# Recognition of a DUF2922 domain by a helical minibinder

The target is a DUF2922 domain-containing protein from Bacillota: MAVKLTMSFKNASENTSSYSIDDPRPDVTDVEVQAVMDDMLAKNIFNTSGGDLVSVAGAKVTTTTINELI

The starting binder has 88 residues: SSKIRDIFEIIIEMALLSIMKDKKLKKQAKDILLEPLINYLENDSSSSKSDYEFGYNALEKIESMGIEDKEVISLIKKAKRLLIKKLQ

The two are predicted to dock like this:
Amino acid sequence: MAVKLTMSFKNASENTSSYSIDDPRPDVTDVEVQAVMDDMLAKNIFNTSGGDLVSVAGAKVTTTTINELI
Amino acid sequence: SSKIRDIFEIIIEMALLSIMKDKKLKKQAKDILLEPLINYLENDSSSSKSDYEFGYNALEKIESMGIEDKEVISLIKKAKRLLIKKLQ
Repeated sequence: MAVKLTMSFKNASENTSSYSIDDPRPDVTDVEVQAVMDDMLAKNIFNTSGGDLVSVAGAKVTTTTINELI
Repeated sequence: SSKIRDIFEIIIEMALLSIMKDKKLKKQAKDILLEPLINYLENDSSSSKSDYEFGYNALEKIESMGIEDKEVISLIKKAKRLLIKKLQ
């Protein structure tokens, strides 16, 4: 079973750029995630093929389970 | 604050959102710290000497944590070489 936090942004080309964290803490809060995403925008450290990150698009936690039947 | 310090601050903030394990740190270290840092150093002409020293010392501390992933170790060494060139 895999758990992933995905933080998504709009870039200057109006496309989405996403960054993921494996195994987020189960107690992580929306306030904590928003603060990190705001800082990622403010510090602007990422080079994307679509330009700089310009806004928050969303954040989600995804859980993946694989049941191999054969 | 400088670009180098900003990069290290972001990786720390992202690490605090997760359960810290050696295997998980490798992806975050590669994609979020080392690739942006190396790209910045290969194209950067504007950081102060104290900022380059900060980055070098921070990489030494990370390296001393006993990272076992050979790809991550190789990228740390590359980043340190680029920082040394900036300090000369």

The site combines a target helix bearing E32, V36, D39, M40 and K43, strand residues including L5, M7 and I21, and loops around R25 and I45. The binder's first helix lays I10, M14 and L17 against this surface, the following loop makes a backbone hydrogen bond to target D23, and the second helix reaches target F46.

All structures and outcomes here are computed, and no affinity is measured. Each variant is made from the reference, the best design so far, and compared with it. Mutated positions always belong to the binder.

## 1. Positions 10 and 32

The first variant combines I to W at position 10 with I to L at position 32. I10 rests against target M40, K43 and I45, and binder I32 against target F46. The pair is predicted to weaken binding greatly, and no reliable pose emerges. Tryptophan may be too bulky here, although the leucine could also contribute.

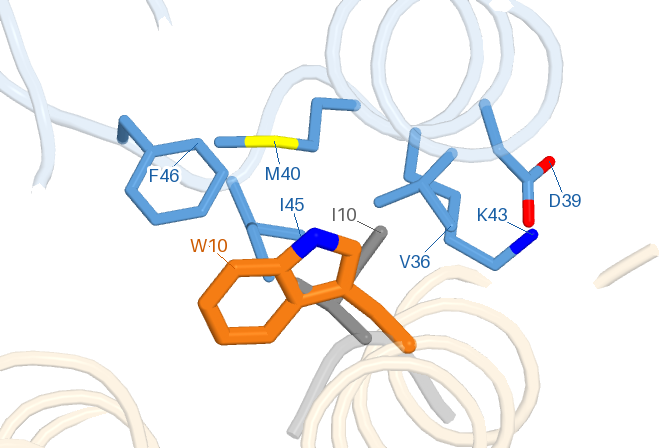
I to W at position 10 near target M40, K43 and I45, with the old side chain gray, the new one orange and target residues blue. Only one of the repeated predictions is pictured each time, with dashes for its possible hydrogen bonds; the text follows the consensus of the predictions, so the two can differ.

## 2. Positions 10 and 24

I to Q at position 10 accompanies K to F at position 24. I10 covers target M40 and I45, while K24 forms a salt bridge with target D23. With both installed, the binder is expected to be far inferior, and its placement is uncertain. A polar amide on a nonpolar patch and the loss of a charge pair are both plausible costs.

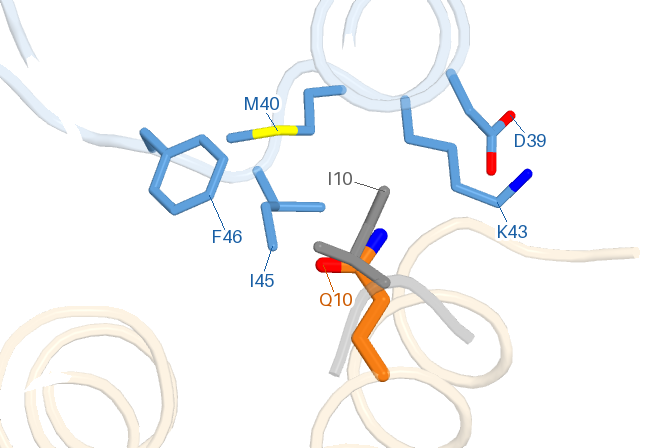
I to Q at position 10, overlaid on the reference pose beside target M40, K43 and I45.

## 3. Position 6

D to K at position 6 replaces an aspartate lying against target K43. According to the prediction, this variant binds worse than the reference. The lysine touches target K43 and I45; elsewhere, binder Q28 gains target I21 and binder E13 loses target V36. Placing one positive charge beside another may outweigh the added contact.

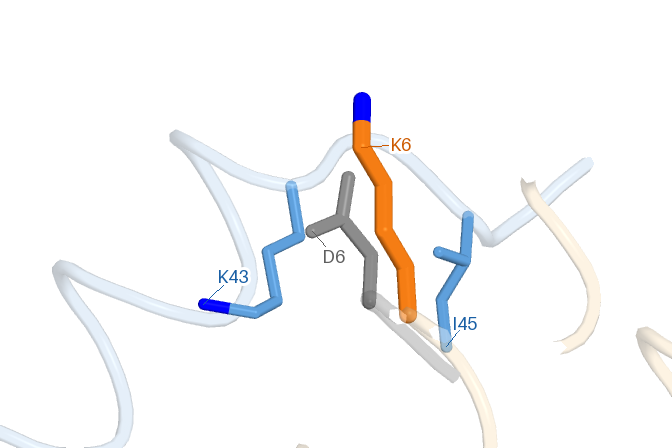
D to K at position 6, with target K43 and I45.

## 4. Positions 9 and 18

E to G at position 9 comes with S to K at position 18. E9 forms a salt bridge with target K43, and S18 only grazes target I21 through R25. The computed verdict is much poorer binding, with no dependable pose. Glycine removes the bridge and tends to destabilize helices, while lysine may crowd the loop.

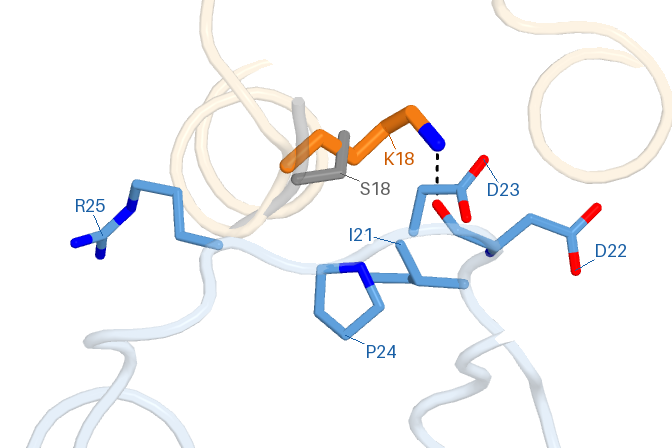
S to K at position 18, with target I21 through R25.

## 5. Positions 10 and 13

This variant has I to L at position 10 and E to I at position 13. I10 touches target M40, K43 and I45; E13 touches target V36 and lies near the like charge of D39. The pair is a large predicted loss and leaves the complex unresolved. Leucine may fit differently from isoleucine, or a nonpolar residue may be a poor neighbor for D39.

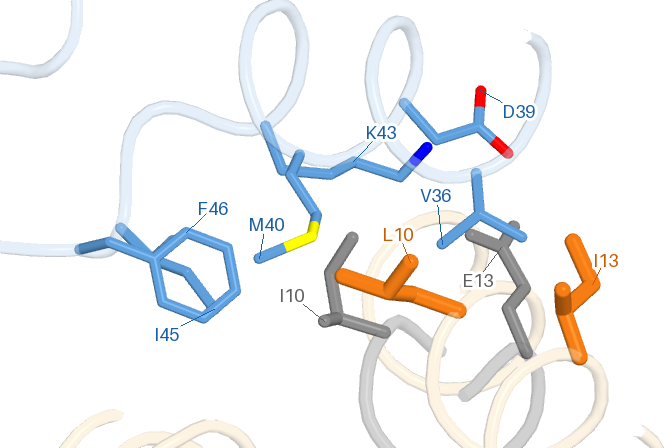
I to L at position 10 and E to I at position 13, with target V36, D39, M40 and I45.

## 6. Positions 9 and 32

E to M at position 9 joins I to K at position 32, replacing the partners of target K43 and F46, respectively. The model suggests that they severely hinder recognition, and it finds no convincing arrangement. One removes a salt bridge and the other brings charge to a hydrophobic contact, so either could be responsible.

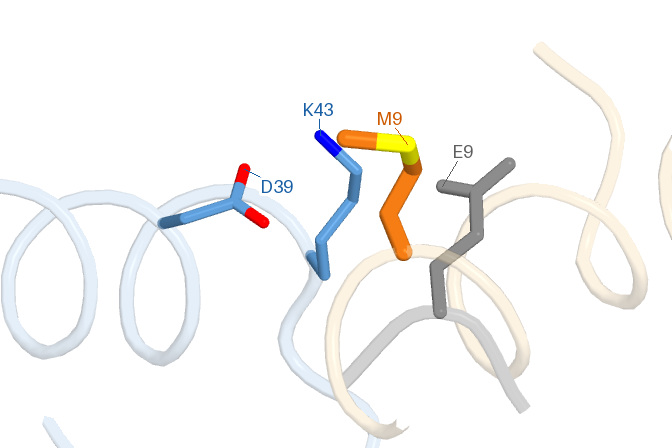
E to M at position 9, with target D39 and K43.

## 7. Position 10

I to M at position 10 alone changes the residue seated on target M40, K43 and I45. It is predicted to weaken binding. Methionine keeps those contacts and adds target D39, but binder E13 loses target V36 and binder M14 loses target M7. The site appears to prefer isoleucine's compact, branched shape to a flexible chain.

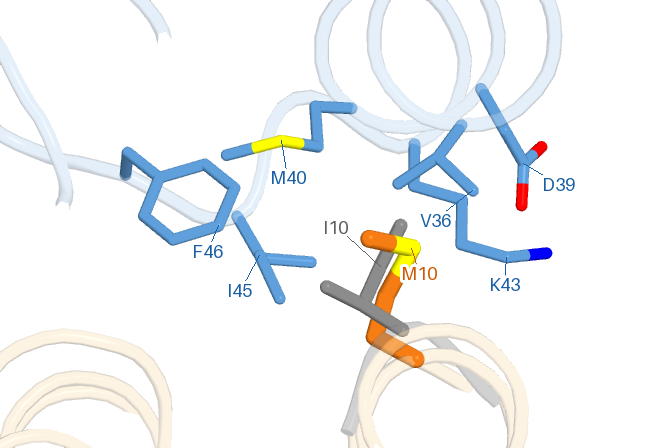
I to M at position 10, with target D39, M40, K43 and I45.

## 8. Positions 9 and 17

E to H at position 9 is paired with L to K at position 17. E9 bridges to target K43; L17 nestles among target I21, V28, E32 and V36 and shares a backbone hydrogen bond with R25. The resulting binder is expected to be far inferior, without a trustworthy pose. Burying a charge in this largely nonpolar pocket is probably costly, as may be losing the bridge.

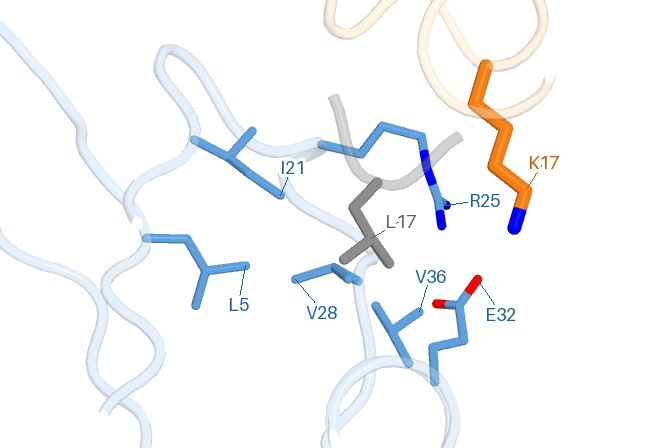
L to K at position 17, overlaid on the reference pose among target I21, V28, E32 and V36.

## 9. Position 28

Q to R at position 28 alters a residue that only brushes target I21 and D22. The prediction has this variant binding worse than the reference. Arginine stays at the margin, near target S20 and D22, and forms no salt bridge. These faint contacts do not explain the decline.

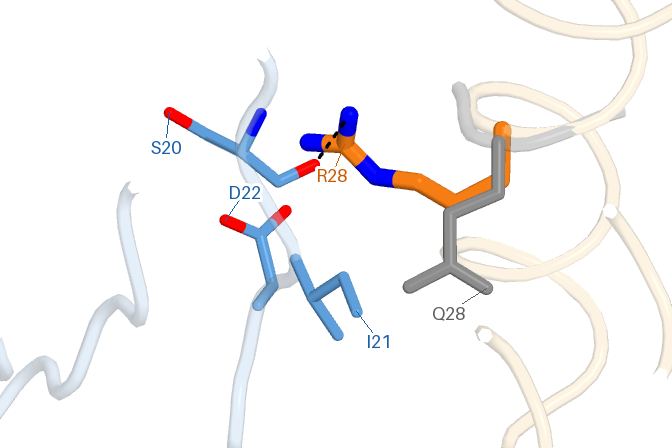
Q to R at position 28, with target S20, I21 and D22.

## 10. Position 14

M to R at position 14 replaces a side chain in contact with target M7, I21 and M40. Computed binding is much worse, and no firm pose is found. All three neighbors are nonpolar, so arginine would probably give up water without gaining a partner for its charge.

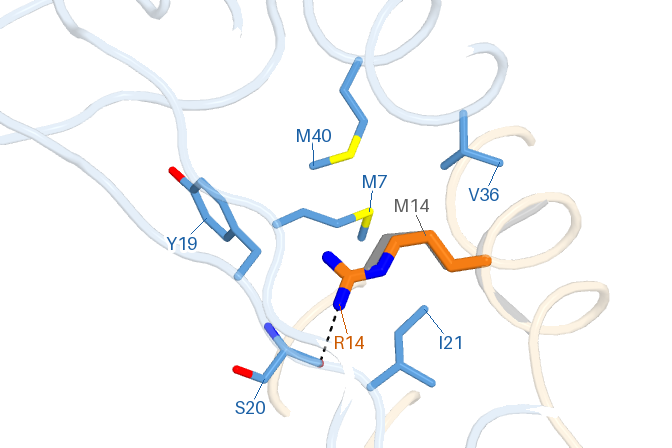
M to R at position 14, with target M7, I21 and M40.

## 11. Positions 10 and 17

I to M at position 10 returns with L to R at position 17. I10 covers target M40 and I45, and L17 sits by target V28 and V36. This is a heavy predicted loss, with the binder's placement in doubt. Methionine alone costs less in variant 7, which implicates arginine and suggests that the pocket resists long, charged side chains.

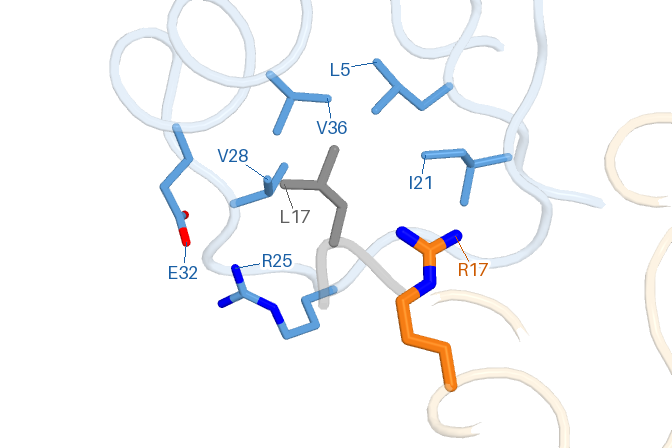
L to R at position 17, overlaid on the reference pose among target I21, V28, E32 and V36.

## 12. Positions 16 and 18

L to Q at position 16 accompanies S to W at position 18. L16 hydrogen-bonds to target R25 through its backbone, and S18 skims target I21 through R25. The model suggests that the pair hinders recognition.

Q16 retains the bond, W18 touches target I21 and bonds to the backbone of D22, and binder I19 settles against target D23. However, binder M14 loses target M7 and M40, and binder E13 loses target V36. The large ring may gain local contacts by displacing the helix, though its effect is not isolated.

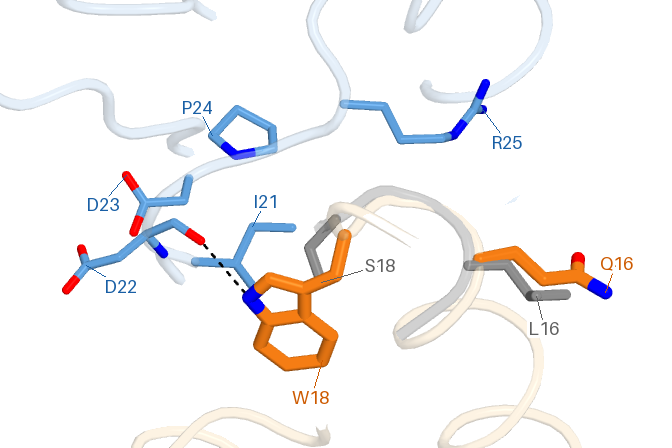
L to Q at position 16 and S to W at position 18, with target I21 through R25.

## 13. Positions 13 and 18

E to N at position 13 comes with S to D at position 18. E13 touches target V36 and D39, while S18 lies close to target D22 and D23. The mutations are predicted to weaken binding sharply, and no credible pose remains. Asparagine relieves one like-charge pairing but has less reach, and aspartate may introduce a new repulsion at the acidic loop.

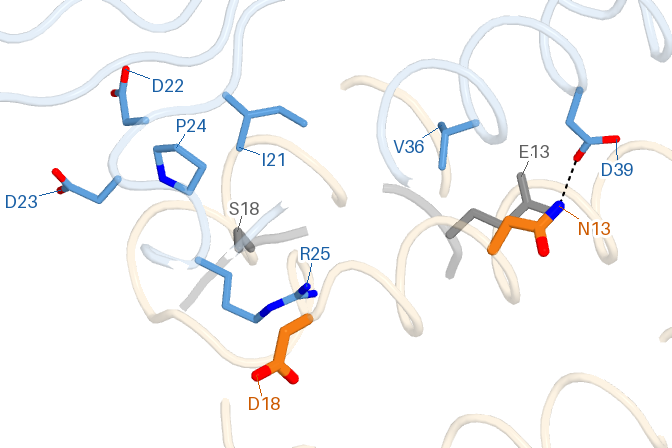
E to N at position 13 and S to D at position 18, with target D22, D23, V36 and D39.

## 14. Position 16

L to K at position 16 changes a residue whose only contact is its backbone hydrogen bond to target R25. With lysine installed, the binder is expected to be superior, and it becomes the reference.

That bond persists. Binder S18 now hydrogen-bonds to the backbones of target D22 and D23, and binder Q28 meets target I21, while binder E13 loses target V36. The lysine side chain makes no direct contact, so the benefit is probably indirect: it may suit an exposed position and help the adjoining loop settle.

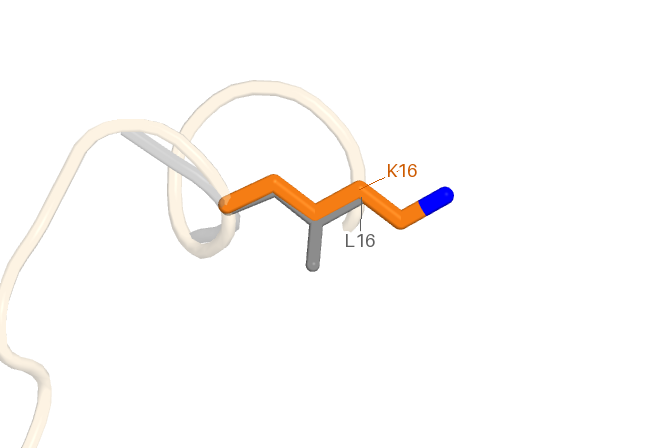
L to K at position 16, with no target residue close enough to be drawn.

## 15. Positions 13 and 14

E to R at position 13 and M to T at position 14 enter the K16 reference. E13 lies against the like-charged target D39, and M14 touches target M7, I21 and M40. According to the prediction, this variant binds far better, and it becomes the reference with all three mutations.

R13 forms a salt bridge with target D39 and touches V36. The smaller T14 keeps only target I21, and binder L17 trades target I21 for L5. Turning repulsion into attraction is an appealing explanation, but threonine may also let the helix seat differently, and neither mutation is tested alone.

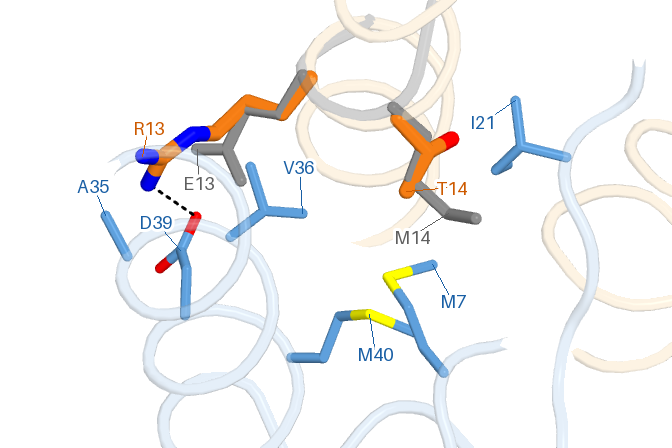
E to R at position 13 and M to T at position 14, with target M7, I21, V36, D39 and M40.

## 16. Position 23

K to A at position 23 shortens a loop residue with no lasting target contact. Computed binding is about the same, and the reference is retained. Alanine makes no steady contact either, consistent with a position outside the interface.

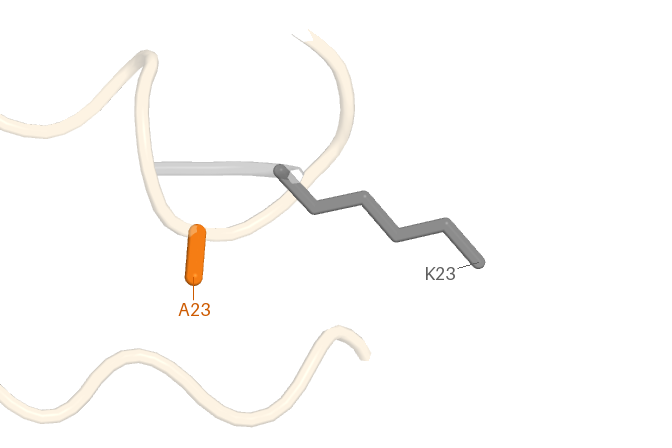
K to A at position 23, with no target residue near enough to be shown.

## 17. Position 6

D to F at position 6 replaces the aspartate beside target K43. This is a large predicted loss, and the pose becomes unreliable. Like lysine in variant 3, phenylalanine removes a negative charge and adds bulk, suggesting that a small acidic residue suits this spot.

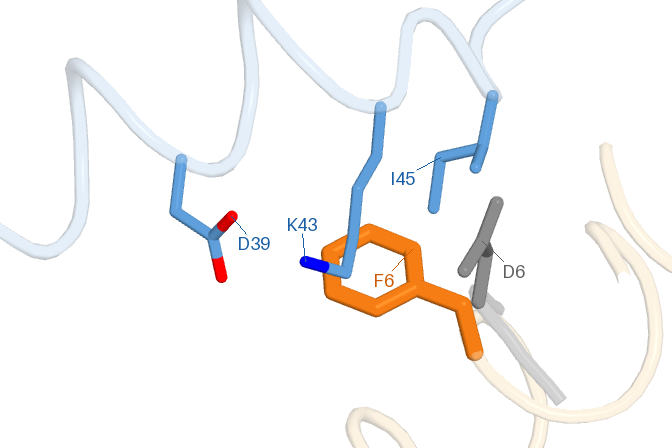
D to F at position 6, overlaid on the reference pose beside target D39, K43 and I45.

## 18. Positions 7 and 17

I to L at position 7 is combined with L to V at position 17. I7 touches target I45, and L17 contacts target L5, V28, E32 and V36. The model suggests that the pair strongly hinders recognition and offers no secure pose. Both mutations preserve hydrophobicity, so shape probably matters: valine may underfill the pocket, or leucine may meet I45 poorly.

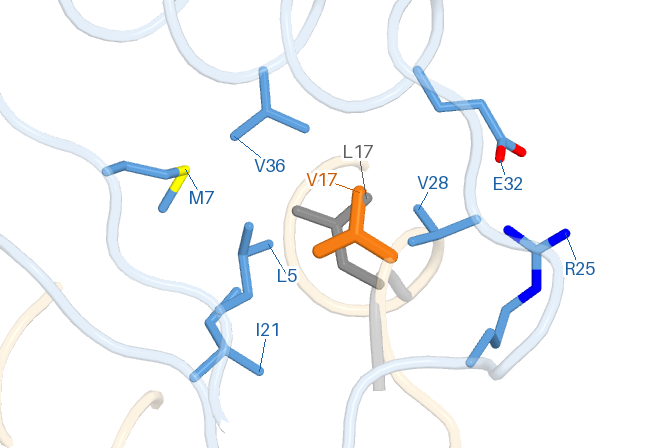
L to V at position 17, with target L5, V28, E32 and V36.

## What the target favors

The best design is variant 15, which carries R13, T14 and K16: SSKIRDIFEIIIRTAKLSIMKDKKLKKQAKDILLEPLINYLENDSSSSKSDYEFGYNALEKIESMGIEDKEVISLIKKAKRLLIKKLQ

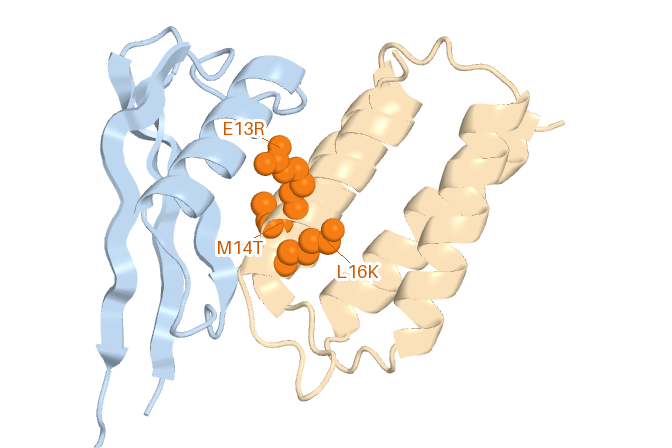
The final complex, with the target pale blue, the binder pale orange and side chains that differ from the start as orange spheres.

Its interface is confidently modelled, and its predicted binding far exceeds that of the start.

The predictions favor closely fitted nonpolar residues at the center: binder I10 over target M40 and I45, and binder L17 among target L5, V28 and V36. Binder I7 on target I45 and binder I32 on target Y19 and F46 extend this surface, though neither is tested alone. Position 14, beside target I21, accommodates uncharged methionine or, alongside R13, threonine.

Around the center, they favor complementary charges, with binder R13 facing target D39 and binder D6 and E9 facing target K43. Backbone hydrogen bonds from binder positions 16, 17 and 19 hold target R25 and D23, with lysine preferred to leucine at 16 and a small serine retained at 18.

The predictions argue against positive charge at binder positions 14 and 17, lysine or phenylalanine at 6, arginine at 28, and reshaping I10. Caution about replacing E9 or S18 rests only on paired mutations.